Side-chain swaps in an antibody Fv against dynein light chain roadblock

The target is dynein light chain roadblock from Fornicata.

Target sequence: MNDVEATIKRISTHPGVQGLLVLMDDGTVIRSTFDDEMTARYVKLVSSYTVLSRSAIRDIDPTNELNYVRIRSDKREIICIPEGKYFIIAVTSMDAEFKP

Starting Fv, with heavy (H:) and light (L:) chains each numbered sequentially: VH: QVQLVESGGGVVRPGRSLRLSCAASGFRFDYSQMNWVRQAPGKGLEWVAYIDYNGIVKYYRDSVKGRFTISRDDSKNTLYLQMNSLRTEDTAVYYCARLDPPYNYNGKRPPYKGVWGLGTTVTVSS VL: DIVMTQSPLSLSVTPGEPASISCRSSQSLVIDEDTTFLDWYLQKPGHSPQLLIYLASNRASGVPDRFSGSGSGTEYTLKISRVEAEDVGVYYCMQSLEYPRTFGQGTKLEIK

Predicted complex (target, then binder):
């Protein structure tokens, strides 16, 4: 079973999802629905703070784990979800409620 | 056209410091994860350090942790390796490299050629 | 750390004959059916390493089609269908699944 492809299909069919990326936990991109320019922008801006957020949660309470990071702006949300060895970044419109 | 050029190597005594530079051209350096890899005389390849797109996430091989610092200056398209407290076992040719393969974009991967620098030699001896 | 083990460590091949180099990892390098974090490099004498195969089976740009990579899980093979004089050098496999990135010991290929 290709878990990454199944996850991409599941998330991509959700109303309001404008795009997604799949990264390794070091920021290496393995899948993207965006062009090269937007992929680079999202990865550069998002991957590092997701790693820092995971570290912060563990530093506050070593028995806890980060479930996701949700960044809400006026126009859209960026949701970063650790998924085993990789992260999923979903970009959604404000018109739909996406639950990780 | 894609090019990485290292500089700053030399001959030094144990305990001294050197700073290596790697000048990048022909690609978006600010969109690249970067690495240092070294090769001792007559030996195989050994990964040394990694820095992410933003310079926030860094990894080091255990034998250099606390002594080496990787950094980047995207305005100058330059990668750095600050090497403090050098030891004889640090003697090697040091390469900068872009090691990560292209991602799958809508079922396709673009043509890809990895990028390694020419190397700069560091010799640590008494 | 993921240990990468190459075999053989040295090859002597008659020009025009095939060659095969194996690489074993201490754990699986497979993320999904499209992504296996195993690369092959060639370092020709006096040169920096150059990429041959990325993600187990993809030829890098400019690499002749006599080079092919295969394998999955923990076992990988680089094949050269007909060795030429320009193929002389040291071949390395590398895993890029986790840090530290690790290389095999190298396989020196020589012309007989």
């Amino acid at each position: 079973m290709n878990d990454v492809e199944a996850t991409i299909k599941r998330i991509s069919t959700h109303p309001g999802v404008q795009g997604l990326l799949v990264l390794m936990d070091d920021g290496t991109v393995i899948r993207s629905t965006f062009d090269d320019e937007m992929t680079a922008r999202y990865v550069k801006l998002v991957s590092s703070y997701t790693v820092l957020s995971r570290s912060a949660i563990r530093d506050i309470d070593p028995t806890n784990e980060l479930n996701y990071v949700r960044i809400r702006s006026d126009k859209r949300e960026i949701i970063c979800i650790p998924e085993g060895k990789y992260f999923i970044i979903a970009v959604t419109s404000m018109d739909a409620e996406f639950k990780p | 056209q894609v090019q990485l050029v290292e500089s700053g190597g030399g001959v030094v005594r144990p305990g001294r410091s050197l700073r290596l530079s790697c000048a990048a051209s022909g690609f978006r350096f600010d969109y690249s994860q970067m690495n240092w890899v070294r090769q001792a005389p007559g030996k195989g390849l050994e990964w040394v350090a990694y820095i992410d797109y933003n310079g926030i996430v860094k990894y080091y091989r255990d034998s250099v942790k606390g002594r080496f610092t990787i950094s980047r200056d995207d305005s100058k398209n330059t990668l750095y390796l600050q090497m403090n407290s050098l030891r004889t076992e640090d003697t090697a040719v040091y390469y900068c490299a872009r090691l990560d393969p292209p991602y799958n974009y809508n079922g396709k991967r673009p043509p890809y050629k990895g990028v390694w620098g020419l190397g700069t030699t560091v010799t640590v001896s008494s | 750390d993921i240990v990468m083990t190459q075999s053989p460590l040295s090859l002597s091949v008659t020009p025009g004959e095939p060659a095969s180099i194996s690489c074993r990892s201490s754990q699986s390098l497979v993320i999904d059916e499209d992504t296996t974090f195993l690369d092959w490099y060639l370092q020709k004498p006096g040169h920096s390493p150059q990429l041959l195969i990325y993600l187990a089976s993809n030829r890098a740009s400019g690499v002749p089609d006599r080079f092919s990579g295969s394998g999955s899980g923990t076992e990988y093979t680089l094949k050269i269908s007909r060795v030429e004089a320009e193929d002389v050098g040291v071949y390395y496999c590398m895993q890029s699944l986790e840090y530290p990135r690790t290389f095999g010991q190298g396989t020196k290929l020589e012309i007989k």

All structures and binding outcomes here are computed predictions rather than measurements.

Round 1. H:Tyr53Gln replaces a CDR-H2 ring that hydrogen-bonds to the target's Gly27 backbone and rests against Gly27, Val43 and Lys44 (target residues carry no prefix). The swap is likely a large improvement and becomes the parent, the design that later swaps build on. Glutamine keeps the Gly27 bond and adds one from its backbone to Lys44. The ring may have been too bulky here.

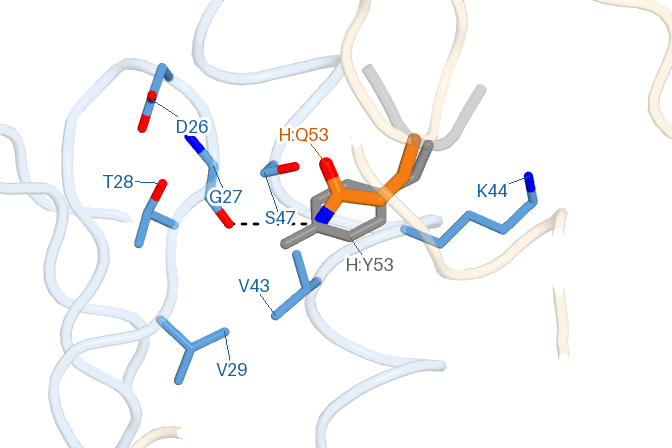
H:Tyr53Gln near Gly27, Val43 and Lys44, with the old side chain gray, the new one orange and target residues blue. The close-ups each come from a single predicted structure, whose polar contacts are dashed; the text goes by what most predictions agree on, which may be fewer bonds.

Round 2. H:Tyr103His alters a CDR-H3 residue that lies against Val29, Ile30, Ser32 and Thr39 and hydrogen-bonds to Asp36. On this target it is a probable wash, so the parent stays. Histidine still touches Val29, Ser32 and Thr39, suggesting that a smaller ring supplies enough packing.

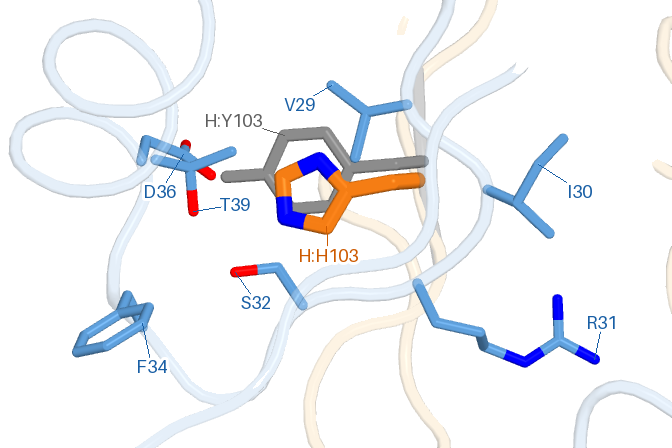
H:Tyr103His near target Val29, Ile30, Ser32, Asp36 and Thr39.

Round 3. H:Asp100Glu lengthens a CDR-H3 acid with no steady target contact in the parent. Predicted binding is flat, and the parent is kept. Glutamate only grazes Thr28, so the extra reach apparently offers little.

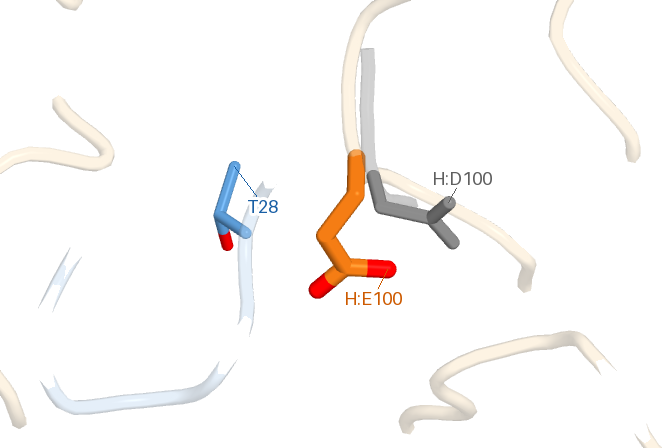
H:Asp100Glu near target Thr28.

Round 4. H:Gln53Leu puts a hydrophobic residue in place of the glutamine bonded to Gly27 and Lys44. If it goes ahead, the parent is expected to be matched as a binder, so glutamine stays. Leucine trades both bonds for packing against Val43 and Lys44. Since polar and nonpolar replacements fare alike, the gain in round 1 probably comes from shedding the ring.

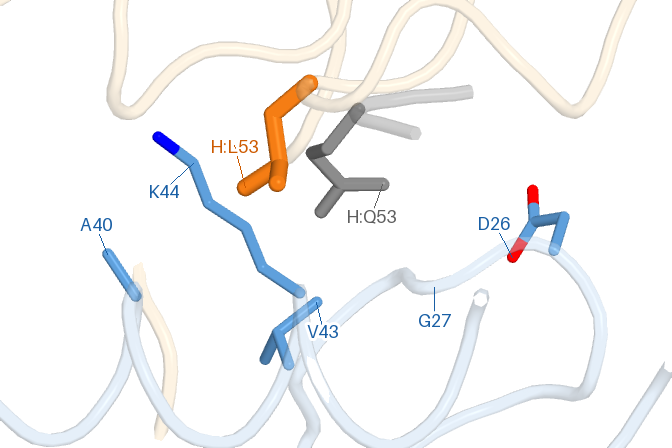
H:Gln53Leu near target Gly27, Val43 and Lys44.

Round 5. H:Pro110Thr changes a CDR-H3 residue that makes no lasting contact with the target. It would seem to leave predicted affinity higher, and this variant becomes the parent. Threonine makes no steady contact either, but H:Lys113 gains a salt bridge to Asp36 and H:Asn54 a hydrogen bond to Ser48, while Arg31 loses two light-chain contacts. Removing proline's backbone constraint may let the loop settle differently.

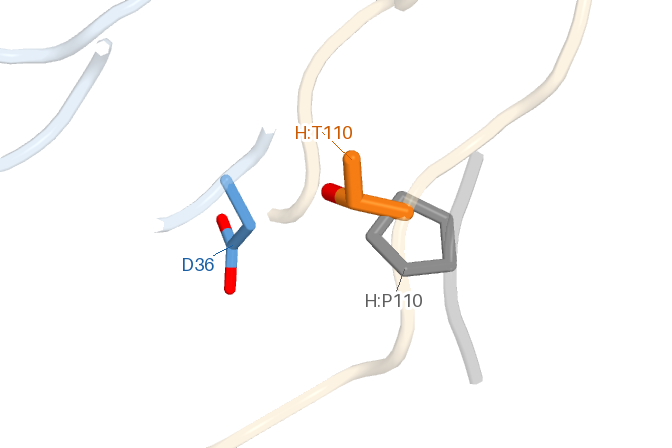
H:Pro110Thr shown with target Asp36.

Round 6. H:Ile56Leu moves the branch point of a CDR-H2 side chain resting on the helical residues Ser48 and Leu52. It is likely a wash and is not carried forward. Leucine meets the same two residues, so this patch seems to accept either hydrophobic shape.

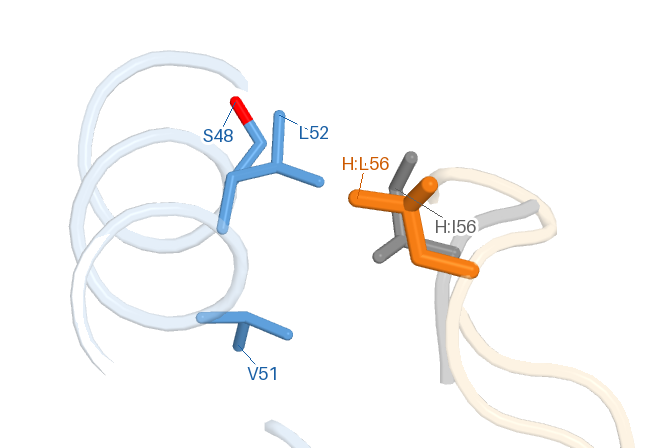
H:Ile56Leu near target Ser48, Val51 and Leu52.

Round 7. H:Asp30Gly removes the side chain of a CDR-H1 residue whose backbone hydrogen-bonds to Lys44. The probable effect on target binding is neutral, and the parent stands. Three hydrogen bonds elsewhere disappear, but glycine keeps the Lys44 bond, suggesting that this position contributes mainly through its backbone.

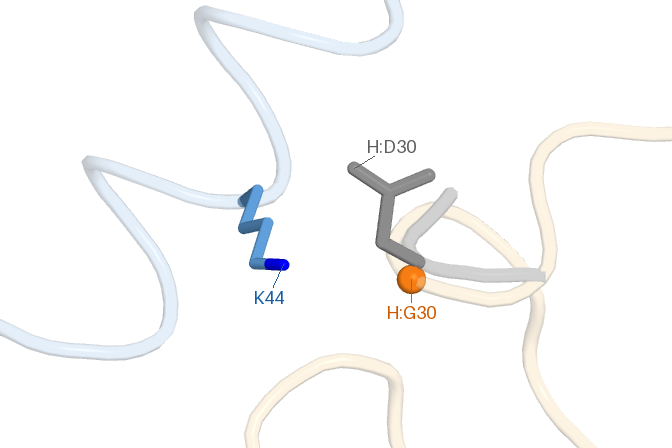
H:Asp30Gly near target Lys44.

Round 8. H:Lys113Leu puts an uncharged residue where CDR-H3 forms a salt bridge with Asp36. Modelled binding is far down against the parent, so lysine stays. Leucine finds no steady partner, and the H:Tyr31 bond to Glu37 and H:Tyr103 packing against Val29 also go. The charge pair plausibly anchors the loop to the target's helix.

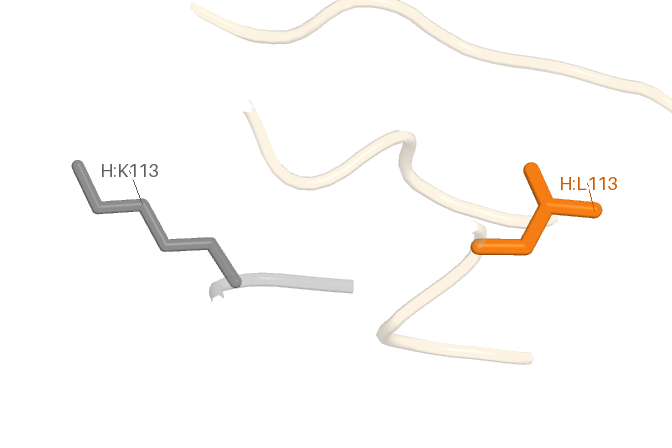
H:Lys113Leu, with the old binder laid onto the new pose and no target residue close enough to draw.

Round 9. H:Tyr103Gln substitutes a flexible amide for the ring contacting Val29, Ile30, Ser32, Asp36 and Thr39. With this swap made, the parent is predicted to be much the better binder, and it is retained. Glutamine touches only Val29, and the H:Lys113 salt bridge is lost. It probably cannot cover the surface that tyrosine or histidine does.

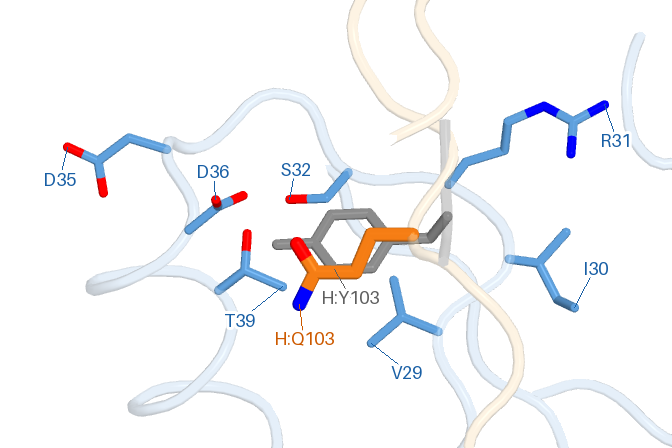
H:Tyr103Gln near target Val29, Ile30, Ser32, Asp36 and Thr39.

Round 10. H:Tyr31Lys replaces a CDR-H1 ring that hydrogen-bonds to Glu37 and leans on Glu37, Ala40 and Lys44. It appears to leave computed affinity far lower, and the parent stays. The variant cannot be placed reliably on the target, so its contacts are unknown. Lost ring packing and a positive charge near Lys44 are possible causes.

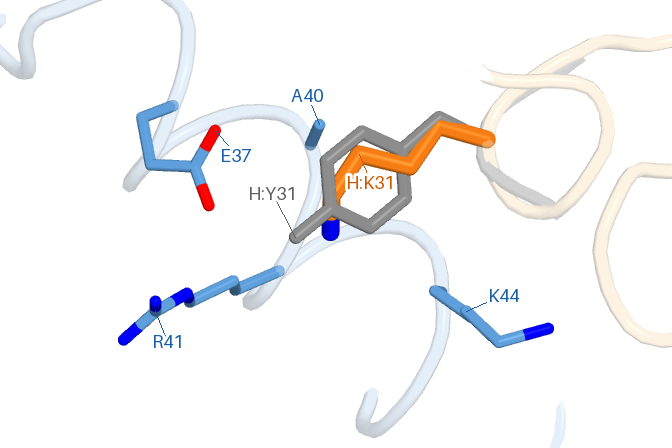
H:Tyr31Lys laid onto the parent's pose, near target Glu37, Ala40, Arg41 and Lys44.

Round 11. H:Tyr103Arg puts a long cation in place of the tyrosine that bonds to Asp36 and covers Val29, Ile30, Ser32 and Thr39. It is likely a setback and is dropped. Arginine keeps only the Val29 contact and forms no salt bridge with Asp36, again pointing to a preference for an aromatic ring.

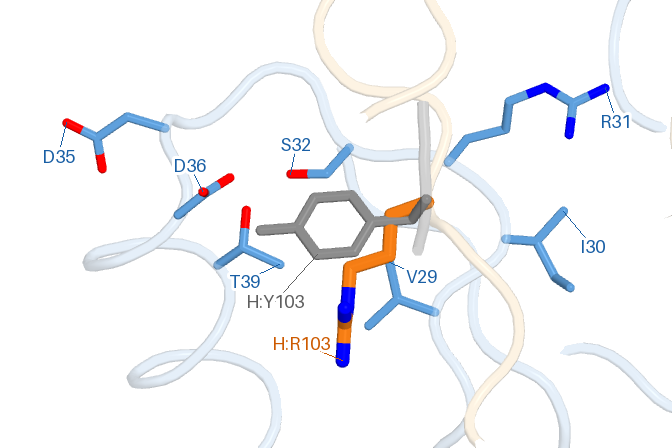
H:Tyr103Arg near target Val29, Ser32, Asp35, Asp36 and Thr39.

Round 12. H:Asp30Trp adds a large ring to the residue whose backbone bonds to Lys44. On this target it is a probable severe impairment, so aspartate remains. No trustworthy bound arrangement emerges. Because glycine is tolerated here, added bulk is a likelier cause than lost charge.

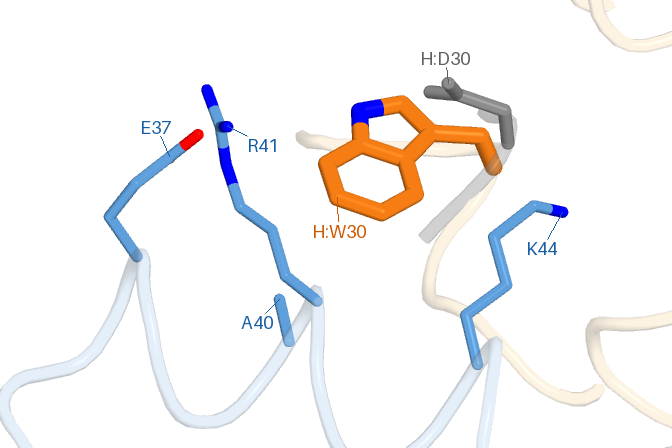
H:Asp30Trp near target Glu37, Ala40, Arg41 and Lys44.

Round 13. L:Tyr99His shrinks a CDR-L3 ring that both touches and hydrogen-bonds to the loop residue Asp26. Predicted binding is up, making this the new parent. Histidine keeps both interactions, while H:Asn54 loses its bond to Ser48. The contacts do not explain the gain.

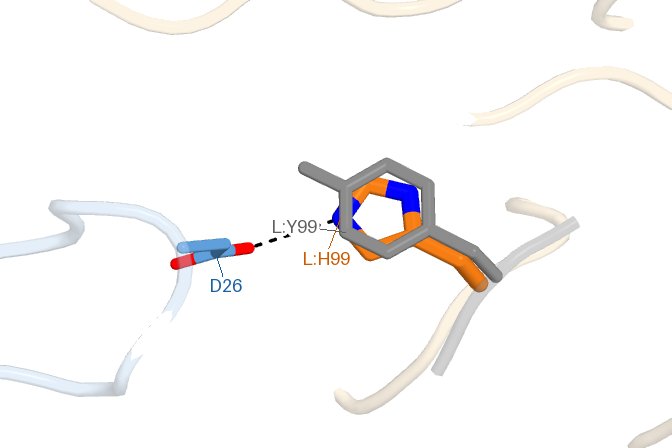
L:Tyr99His near target Asp26.

Round 14. H:Arg28Leu removes a CDR-H1 charge that only brushes Glu37. If it goes ahead, the variant is expected to bind about as well as the parent, which is kept. Leucine makes no steady contact, and H:Tyr31 exchanges its Glu37 bond for packing against Arg41. The swapped position seems peripheral.

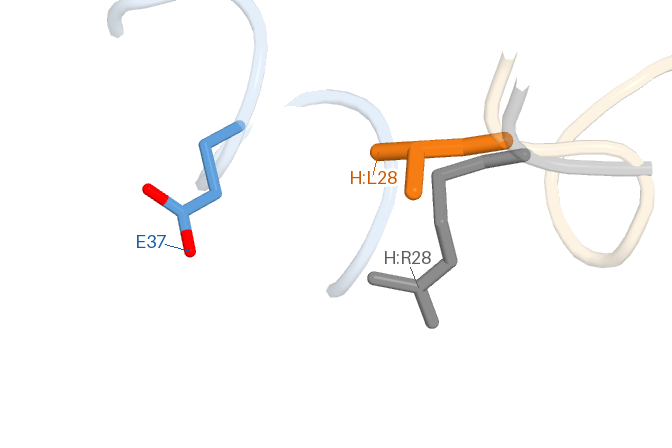
H:Arg28Leu near target Glu37.

Round 15. H:Tyr50Asp replaces a CDR-H2 ring that sits against Asp26 and hydrogen-bonds to its backbone. It would seem to leave modelled affinity lower, so tyrosine stays. Aspartate makes no steady contact, and H:Val57 packing and the L:His99 bond to Asp26 also vanish. A short acid probably suits this acidic loop poorly in both reach and charge.

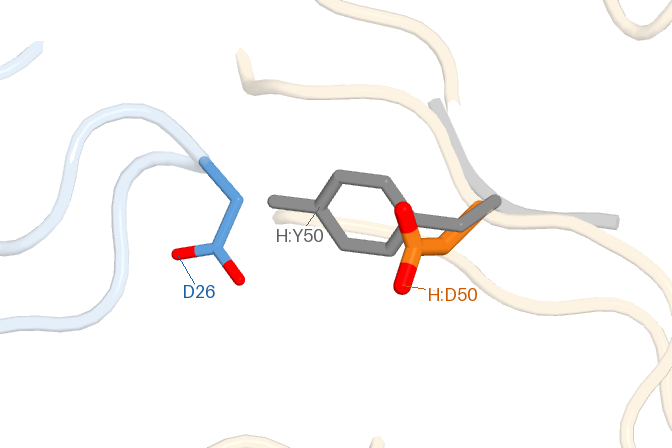
H:Tyr50Asp near target Asp26.

Round 16. H:Asn106Gly trims a CDR-H3 residue that pairs backbone to backbone with Ser32, touches Thr33 and bonds to its backbone. It is likely a wash, leaving the parent unchanged. Glycine only skims Ser32, so those contacts appear dispensable.

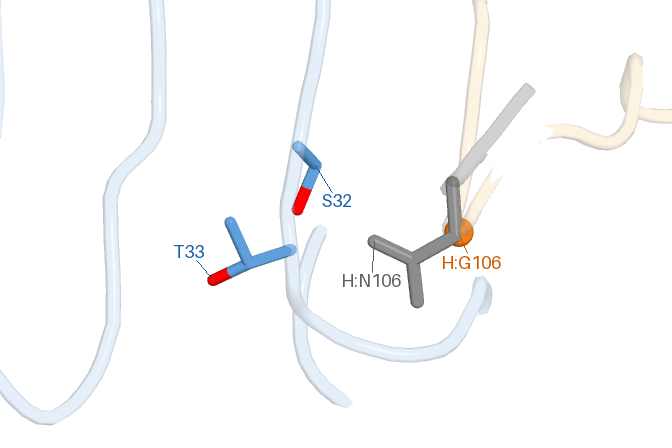
H:Asn106Gly near target Ser32 and Thr33.

The best design overall carries H:Tyr53Gln, H:Pro110Thr and L:Tyr99His. It has a confidently modelled interface and is predicted to bind far better than the start.

Final Fv: VH: QVQLVESGGGVVRPGRSLRLSCAASGFRFDYSQMNWVRQAPGKGLEWVAYIDQNGIVKYYRDSVKGRFTISRDDSKNTLYLQMNSLRTEDTAVYYCARLDPPYNYNGKRTPYKGVWGLGTTVTVSS VL: DIVMTQSPLSLSVTPGEPASISCRSSQSLVIDEDTTFLDWYLQKPGHSPQLLIYLASNRASGVPDRFSGSGSGTEYTLKISRVEAEDVGVYYCMQSLEHPRTFGQGTKLEIK

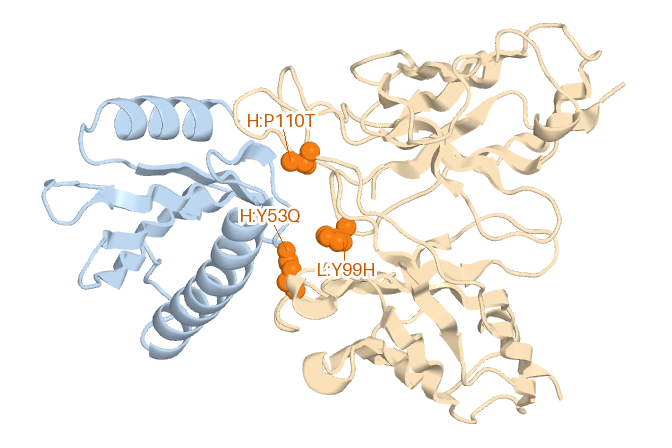
The final complex, with the target pale blue, the binder pale orange and side chains that differ from the start as orange spheres.

Around the target's Asp26 loop, the predictions favor hydrogen-bond donors and positive charge: H:Gln33, H:Tyr50, L:Arg101 and histidine over tyrosine at L:99. Along the helical surface they favor the H:Tyr31 ring, a medium-sized glutamine or leucine at H:53 and a branched hydrophobic residue at H:56. Beside the strand from Ile30 to Ser32 and nearby Asp36, they favor an aromatic ring at H:103 and lysine at H:113, supported by threonine over proline at H:110. The H:Asn104 backbone pairing and the salt bridges from H:Asp74 to Lys44 and L:Asp32 to Arg31 also appear in the interface, though no swap tests them.

The changes to avoid, according to the predictions, are bulky rings at H:30 or H:53, an acid at H:50, flexible polar or charged chains at H:31 or H:103, and loss of the positive charge at H:113.